# Minibinder design against an Asp23/Gls24 family protein

This site mixes hydrophobic and charged chemistry in a small area. Its helices present aliphatic side chains and a tyrosine among arginines, a lysine and acidic residues, while an adjoining loop offers backbone hydrogen-bonding groups. A binder has to cover nonpolar surface without stranding the polar groups beside it.

The target is an Asp23/Gls24 family envelope stress response protein, or possibly one domain of it: MRAVPAEGLAPAAHRGVLQIGGRVVEKIAARAAREATTEVAPDTVLRAPKAGATMHHDHATVNLDVDVPYPGPVVEIARTIRQRVRADVEYLTGMPVVRVDVTVARLTRGGHGKRRVQ

The starting design is a 94-residue minibinder that contacts it through helices 2 and 3: SPDKDELSSLVSEMGRVALKIKEEAGKAGEQDYKDFLQLESNMKQMIAQATDVPEAVDKVIQLHKLFFADALDQGNKDVEAVIKKAEALYKKVN

All structures and effects on binding described here are computed predictions, not laboratory measurements. Each variant makes substitutions in the incumbent, the best binder so far, and is compared with it.

Variant 1. A69F and D73E, both in helix 3, leave predicted affinity essentially unchanged. Phe69 extends the alanine's packing on target Arg31 to Arg34, but Glu73 fails to keep the aspartate's salt bridge with Arg34. Gain and loss may cancel, and the starting design remains the incumbent.

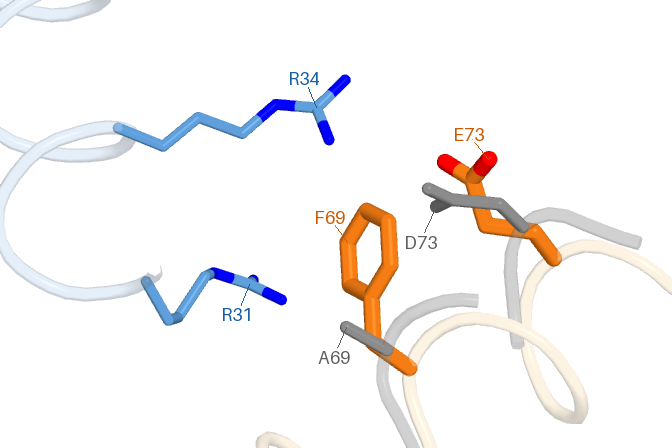
A69F and D73E beside target Arg31 and Arg34, with old side chains in gray, new ones in orange and target residues in blue. These views use one predicted model apiece and draw its polar contacts as dashes; the text goes by what most predictions agree on, which may be fewer bonds.

Variant 2. With Q31L in helix 2 and D58K in helix 3, predicted affinity decreases. Leu31 packs on target Arg23 as glutamine did, but Lys58 only grazes target Tyr91, whose hydrogen bond passes from binder Asp58 to Glu55. Binder Asn42 also loses contact with target Gln19. Neither substitution is kept.

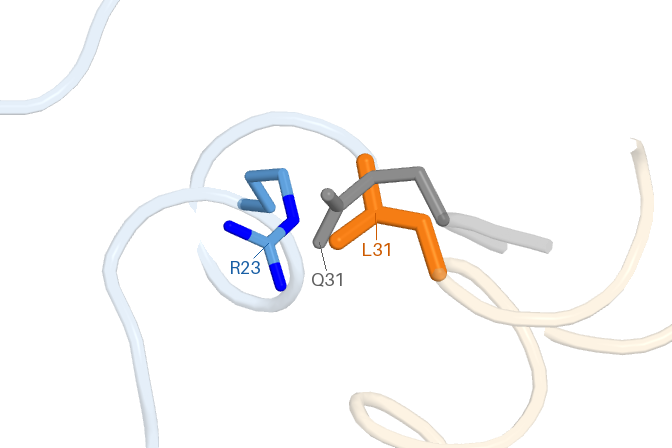
Q31L beside target Arg23.

Variant 3. L63E sharply decreases predicted affinity, and no reliable complex is modelled. Binder Leu63 packs on target Ile28 and Leu92, where a carboxylate would probably shed its water without finding a polar partner. Leucine stays.

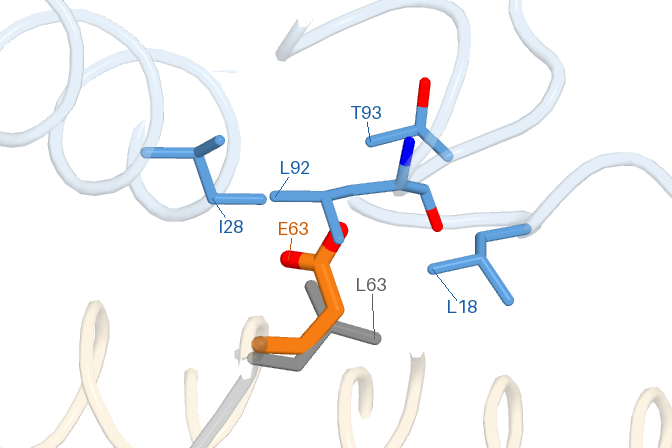
L63E laid onto the incumbent's pose, with target Leu18, Ile28, Leu92 and Thr93.

Variant 4. Q49D, D58M and K59L together produce a large decrease in predicted affinity, leaving the pose uncertain. Binder Gln49 only brushes target Gly16, whereas Asp58 and Lys59 hydrogen-bond to target Tyr91, Lys59 through the tyrosine's backbone. Nonpolar side chains cannot supply those bonds, a plausible reason why this variant is rejected.

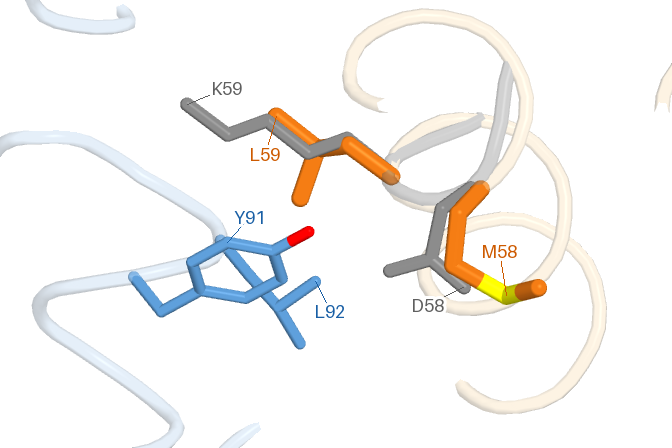
K59L and D58M laid onto the incumbent's pose, near target Tyr91 and Leu92.

Variant 5. Predicted affinity increases with Q38N in helix 2 and E55R in helix 3. The shorter Asn38 retains hydrogen bonds to the backbone of target Gln19 and Gly21 and packing on Ile20, while Arg55 rests on target Tyr91 as glutamate did. Binder Asn42 and Asp73 lose their links to target Gln19 and Arg34, so the contacts do not explain the gain. This becomes the incumbent.

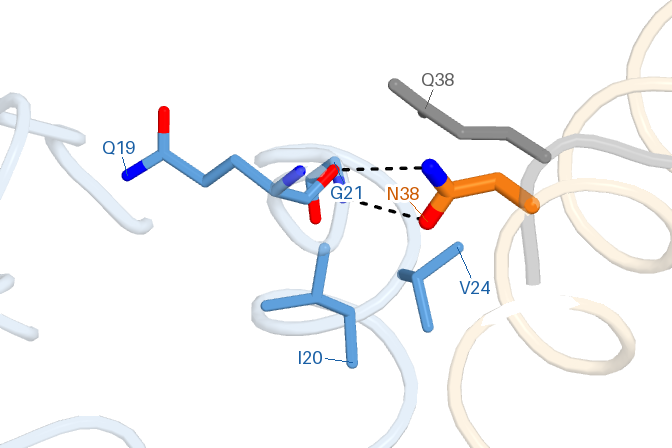
Q38N with target Gln19, Ile20, Gly21 and Val24.

Variant 6. Combining D35N, L39E and R55S decreases predicted affinity steeply. The binder adopts a different pose, in which neutral Asn35 lacks the aspartate's salt bridge to target Arg23, Glu39 puts a charge against target Val24, and Ser55 hardly reaches target Tyr91. Any of these could contribute, and all are discarded.

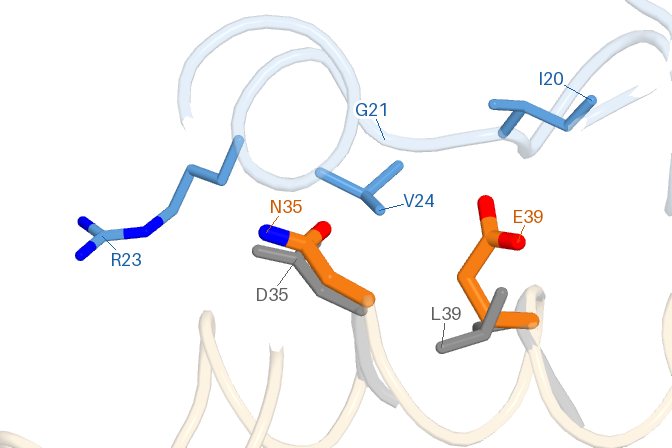
D35N and L39E near target Ile20, Gly21, Arg23 and Val24, with the old binder laid onto the new pose.

Variant 7. D58N alone decreases predicted affinity. Asn58 still hydrogen-bonds to target Tyr91, so the difference may lie in the bond's quality: a carboxylate generally accepts a hydrogen bond more strongly than an amide. Asp58 is retained.

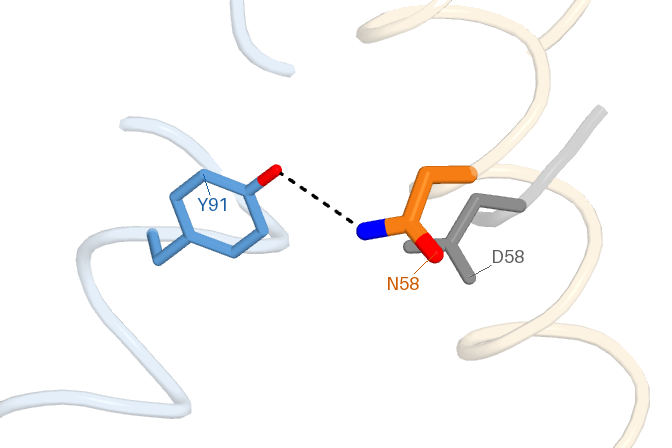
D58N beside target Tyr91.

Variant 8. A69G increases predicted affinity. Where alanine packed on target Arg31, the backbone of Gly69 now hydrogen-bonds to it. Binder Asp73 gains salt bridges to target Arg31 and Arg34, and binder Asp70 gains one to Arg34. Removing the methyl group may let the arginines approach this acidic stretch of helix 3. The variant becomes the incumbent.

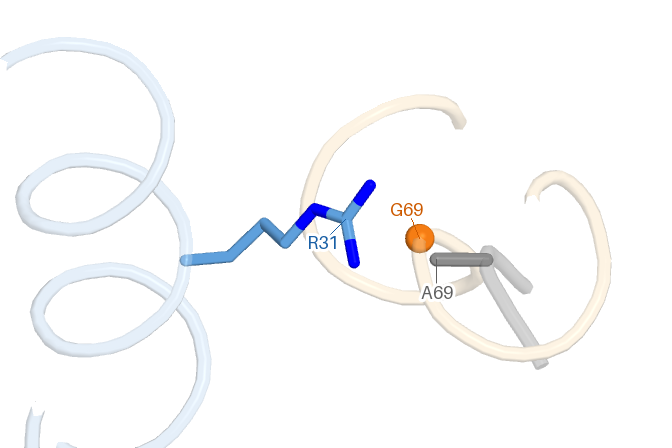
A69G beside target Arg31.

Variant 9. Predicted affinity decreases with L39M in helix 2. Methionine still packs on target Val24, but the pose shifts. Binder Leu66 and Phe67 gain packing, while Gly69 and Asp70 lose their polar links to target Arg31. Leucine's branched shape may seat the binder better, and it stays.

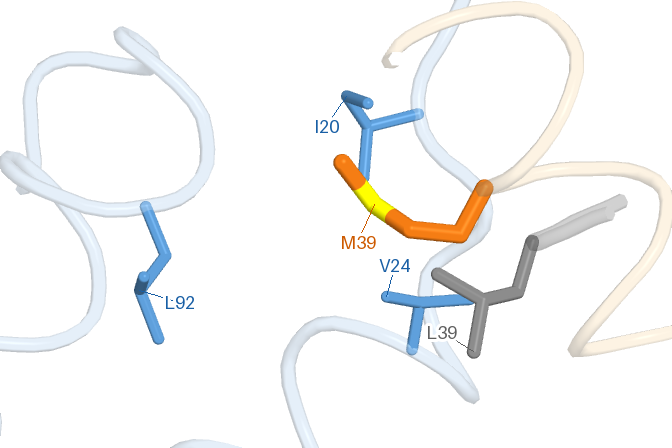
L39M among target Ile20, Val24 and Leu92.

Variant 10. D32E with F67M makes little difference to predicted affinity. Glu32 gives up the salt bridge to target Lys27, while Met67 packs on that lysine as phenylalanine did. In the shifted pose, binder Gln62 hydrogen-bonds to target Arg31 as Gly69 lets go of it, and other packing is exchanged. The incumbent stands.

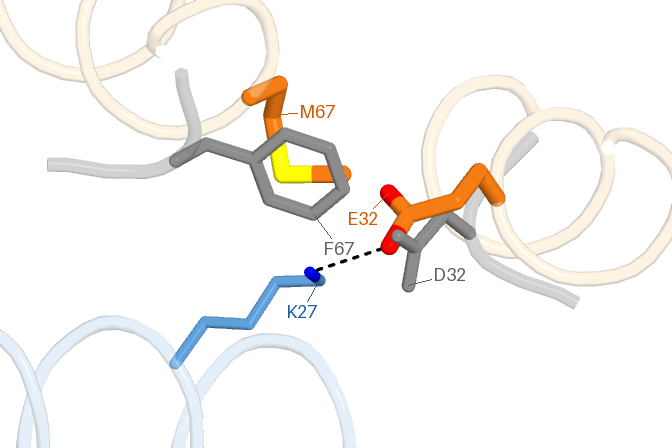
F67M and D32E around target Lys27.

Variant 11. R55E restores the starting residue, and predicted affinity holds steady. Either side chain packs on target Tyr91, so charge seems unimportant here. This suggests that Q38N supplied the gain in variant 5. The incumbent keeps Arg55.

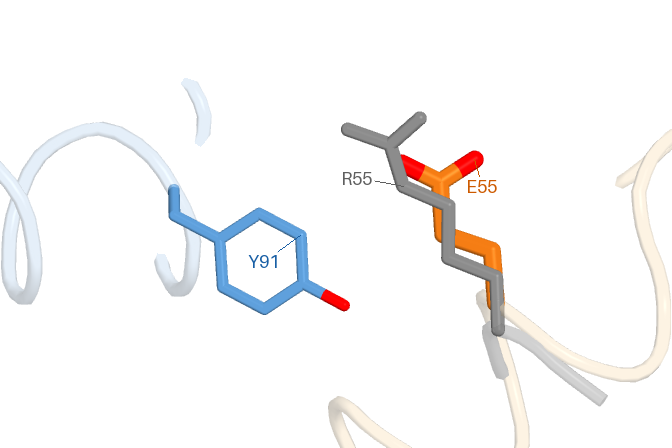
R55E beside target Tyr91.

Variant 12. M46V, in helix 2, brings a large decrease in predicted affinity. Methionine has no stable target contact, whereas valine packs on target Leu18, and binder Lys59 loses its packing on target Leu92. These changes hardly explain so large an effect; β-branched valine may disturb the binder's own helix. Met46 stays.

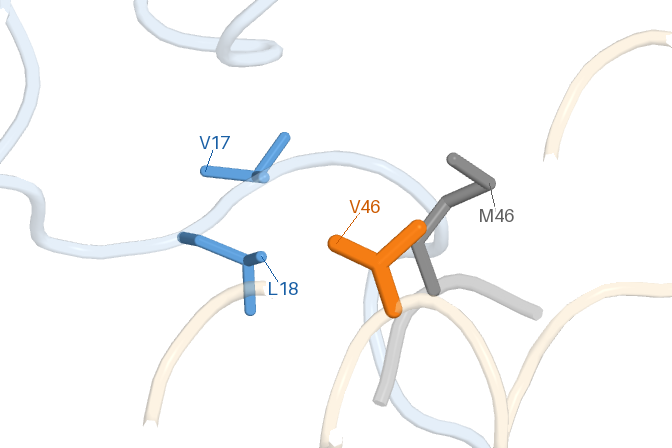
M46V near target Val17 and Leu18.

Variant 13. Predicted affinity is about the same after N42S. The incumbent's Asn42 hydrogen-bonds to the backbone of target Gln19 and Ile20. Serine keeps the Gln19 bond and trades packing on Ile20 for Leu18, which binder Leu63 now also touches. The exchange appears even and is not adopted.

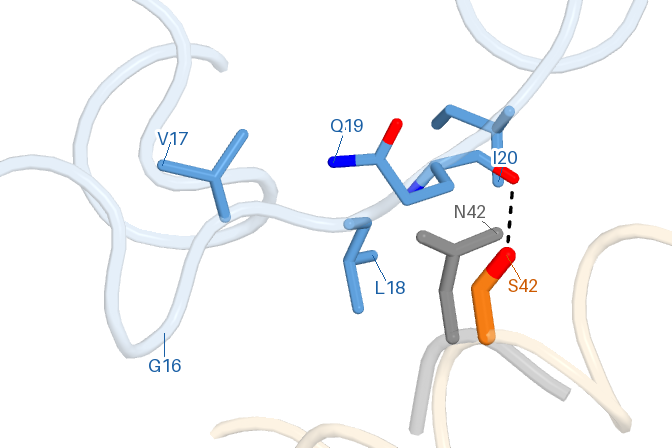
N42S along the target loop from Gly16 to Ile20.

Variant 14. L63Q and F67I decrease predicted affinity severely. Gln63 hydrogen-bonds to the backbone of target Leu92 but leaves Ile28, and Ile67 scarcely meets target Lys27. The pose shifts, and binder Lys59 loses its bond to target Tyr91. As in variant 3, polarity at position 63 may be costly, though F67I could contribute. Both are rejected.

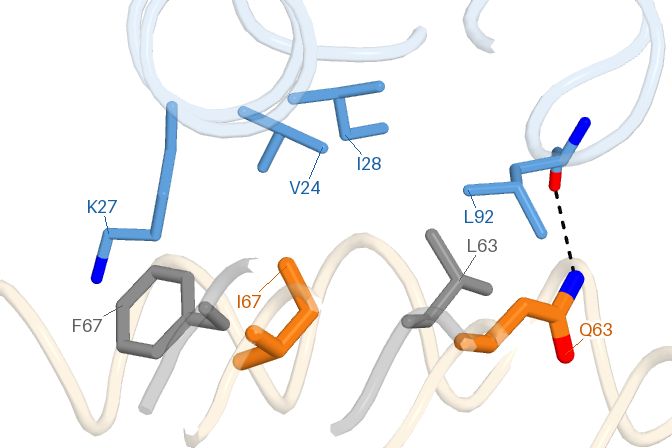
L63Q and F67I facing target Val24, Lys27, Ile28 and Leu92.

Variant 15. N42M, R55E and L66K together increase predicted affinity. Met42 exchanges hydrogen bonds to the loop for packing on target Ile20 and Thr93. Leu66 packed only on target Arg31; Lys66 also lies along Ile28, Ala32 and Leu92 and forms a salt bridge with target Glu35, using both its hydrocarbon stem and its charged tip. Binder Asp70 loses its bridge to target Arg34. R55E was neutral alone, so the gain probably comes from one or both of the others. All three enter the incumbent.

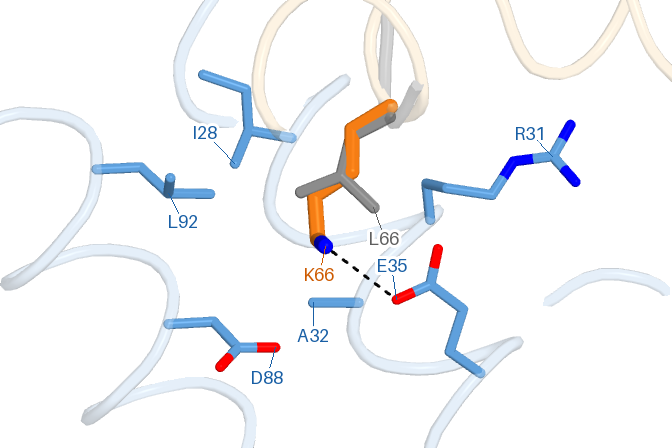
L66K among target Ile28, Arg31, Ala32, Glu35, Asp88 and Leu92.

Variant 16. L63F has no appreciable effect on predicted affinity. Phenylalanine packs on target Ile28 and Leu92 just as leucine does, suggesting that this patch needs hydrophobicity more than an exact shape. Leu63 is kept.

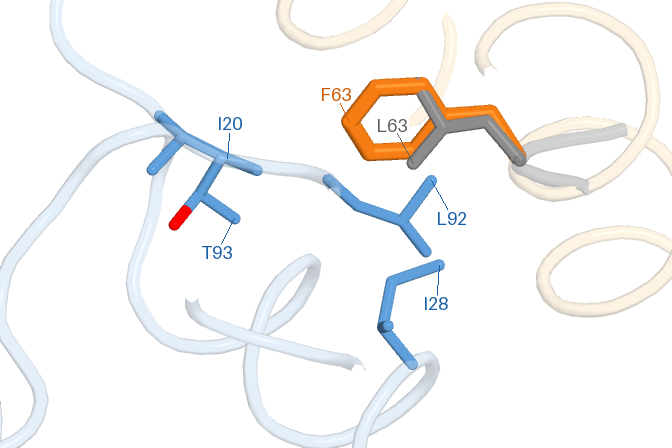
L63F among target Ile20, Ile28, Leu92 and Thr93.

Variant 17. With K66E and F67N, predicted affinity decreases drastically and no dependable pose emerges. Glu66 would face target Glu35 with a like charge, and Asn67 removes the ring that packed on target Lys27. Their effects cannot be separated, and neither is carried forward.

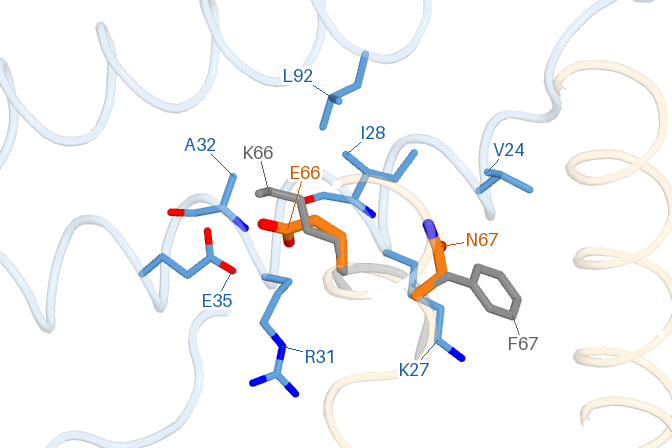
K66E and F67N laid onto the incumbent's pose, near target Lys27, Ile28, Arg31 and Glu35.

Variant 18. A large decrease in predicted affinity follows N38V and K59M. Val38 packs on target Ile20 and Val24, and Met59 on Tyr91 and Leu92, but both lose their hydrogen bonds to the target backbone. Packing elsewhere thins, and new salt bridges to target Asp88 and Arg34 apparently fail to compensate. The incumbent is unchanged.

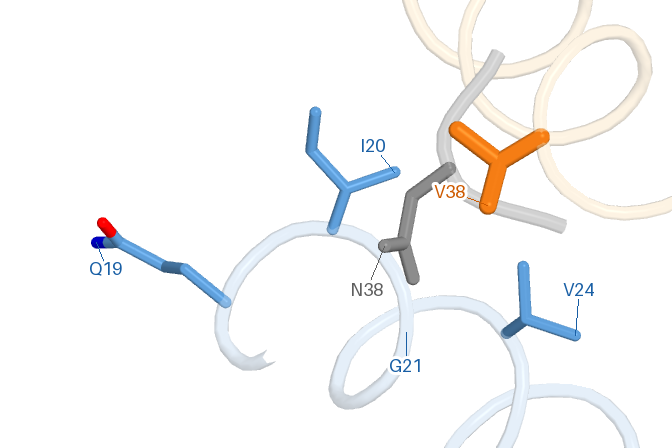
N38V with target Gln19, Ile20, Gly21 and Val24.

Variant 19. Q31F and L39H decrease predicted affinity. Phe31 loses the glutamine's packing on target Arg23, while His39 still meets target Val24. The pose shifts, and although binder Met42 and Lys66 gain contacts, Asn38 loses its hold on the target loop, which may explain the result. Neither is kept.

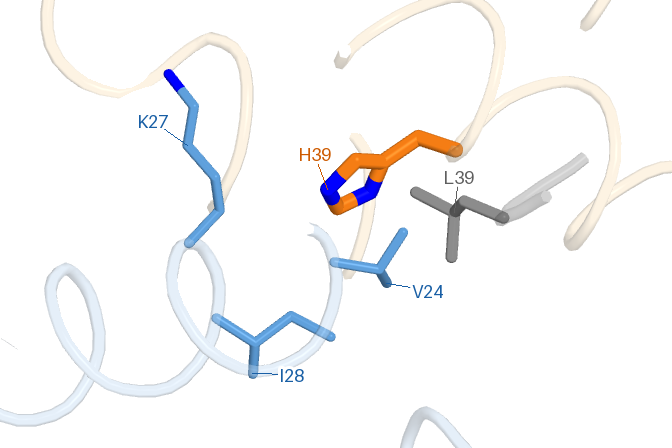
L39H near target Val24, Lys27 and Ile28.

The best design overall is variant 15, which differs from the start by Q38N, N42M, L66K and A69G. Its interface is confidently modelled, and its predicted affinity is much higher than the starting design's.

Final sequence: SPDKDELSSLVSEMGRVALKIKEEAGKAGEQDYKDFLNLESMMKQMIAQATDVPEAVDKVIQLHKKFFGDALDQGNKDVEAVIKKAEALYKKVN

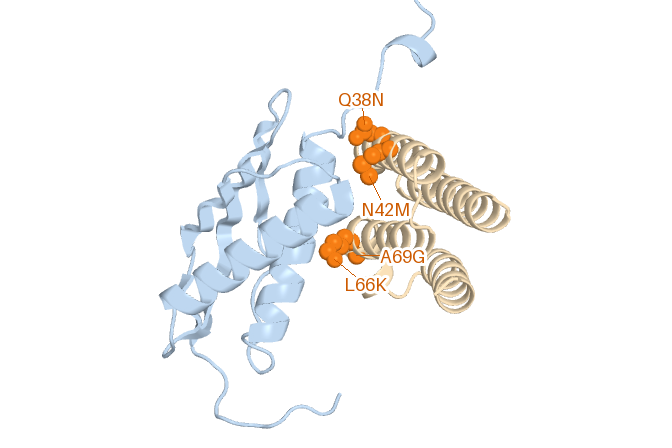
The final complex, with the target in pale blue, the binder in pale orange and side chains that differ from the start as orange spheres.

The predictions favor a hydrophobic center with well-placed polar groups around it. On the binder, leucine or phenylalanine at 63 covers target Ile28 and Leu92, and leucine at 39 covers Val24. Asn38 hydrogen-bonds to the target loop, while Asp58 and Lys59 hold target Tyr91. Lys66 spans nonpolar surface to reach target Glu35, and Met42 packs on Ile20 and Thr93, although these two are only introduced together. Binder Asp35 and Asp32 pair with target Arg23 and Lys27, and glycine at 69 appears to help Asp70 and Asp73 engage the target's Arg31 and Arg34. Position 55 accepts either charge.

The predictions disfavor glutamate at 63, methionine at 39, asparagine at 58 and valine at 46. Combined substitutions also caution, less directly, against nonpolar side chains at 38 and 59, an acid at 66, a small polar residue at 67 and removing the charge at 35.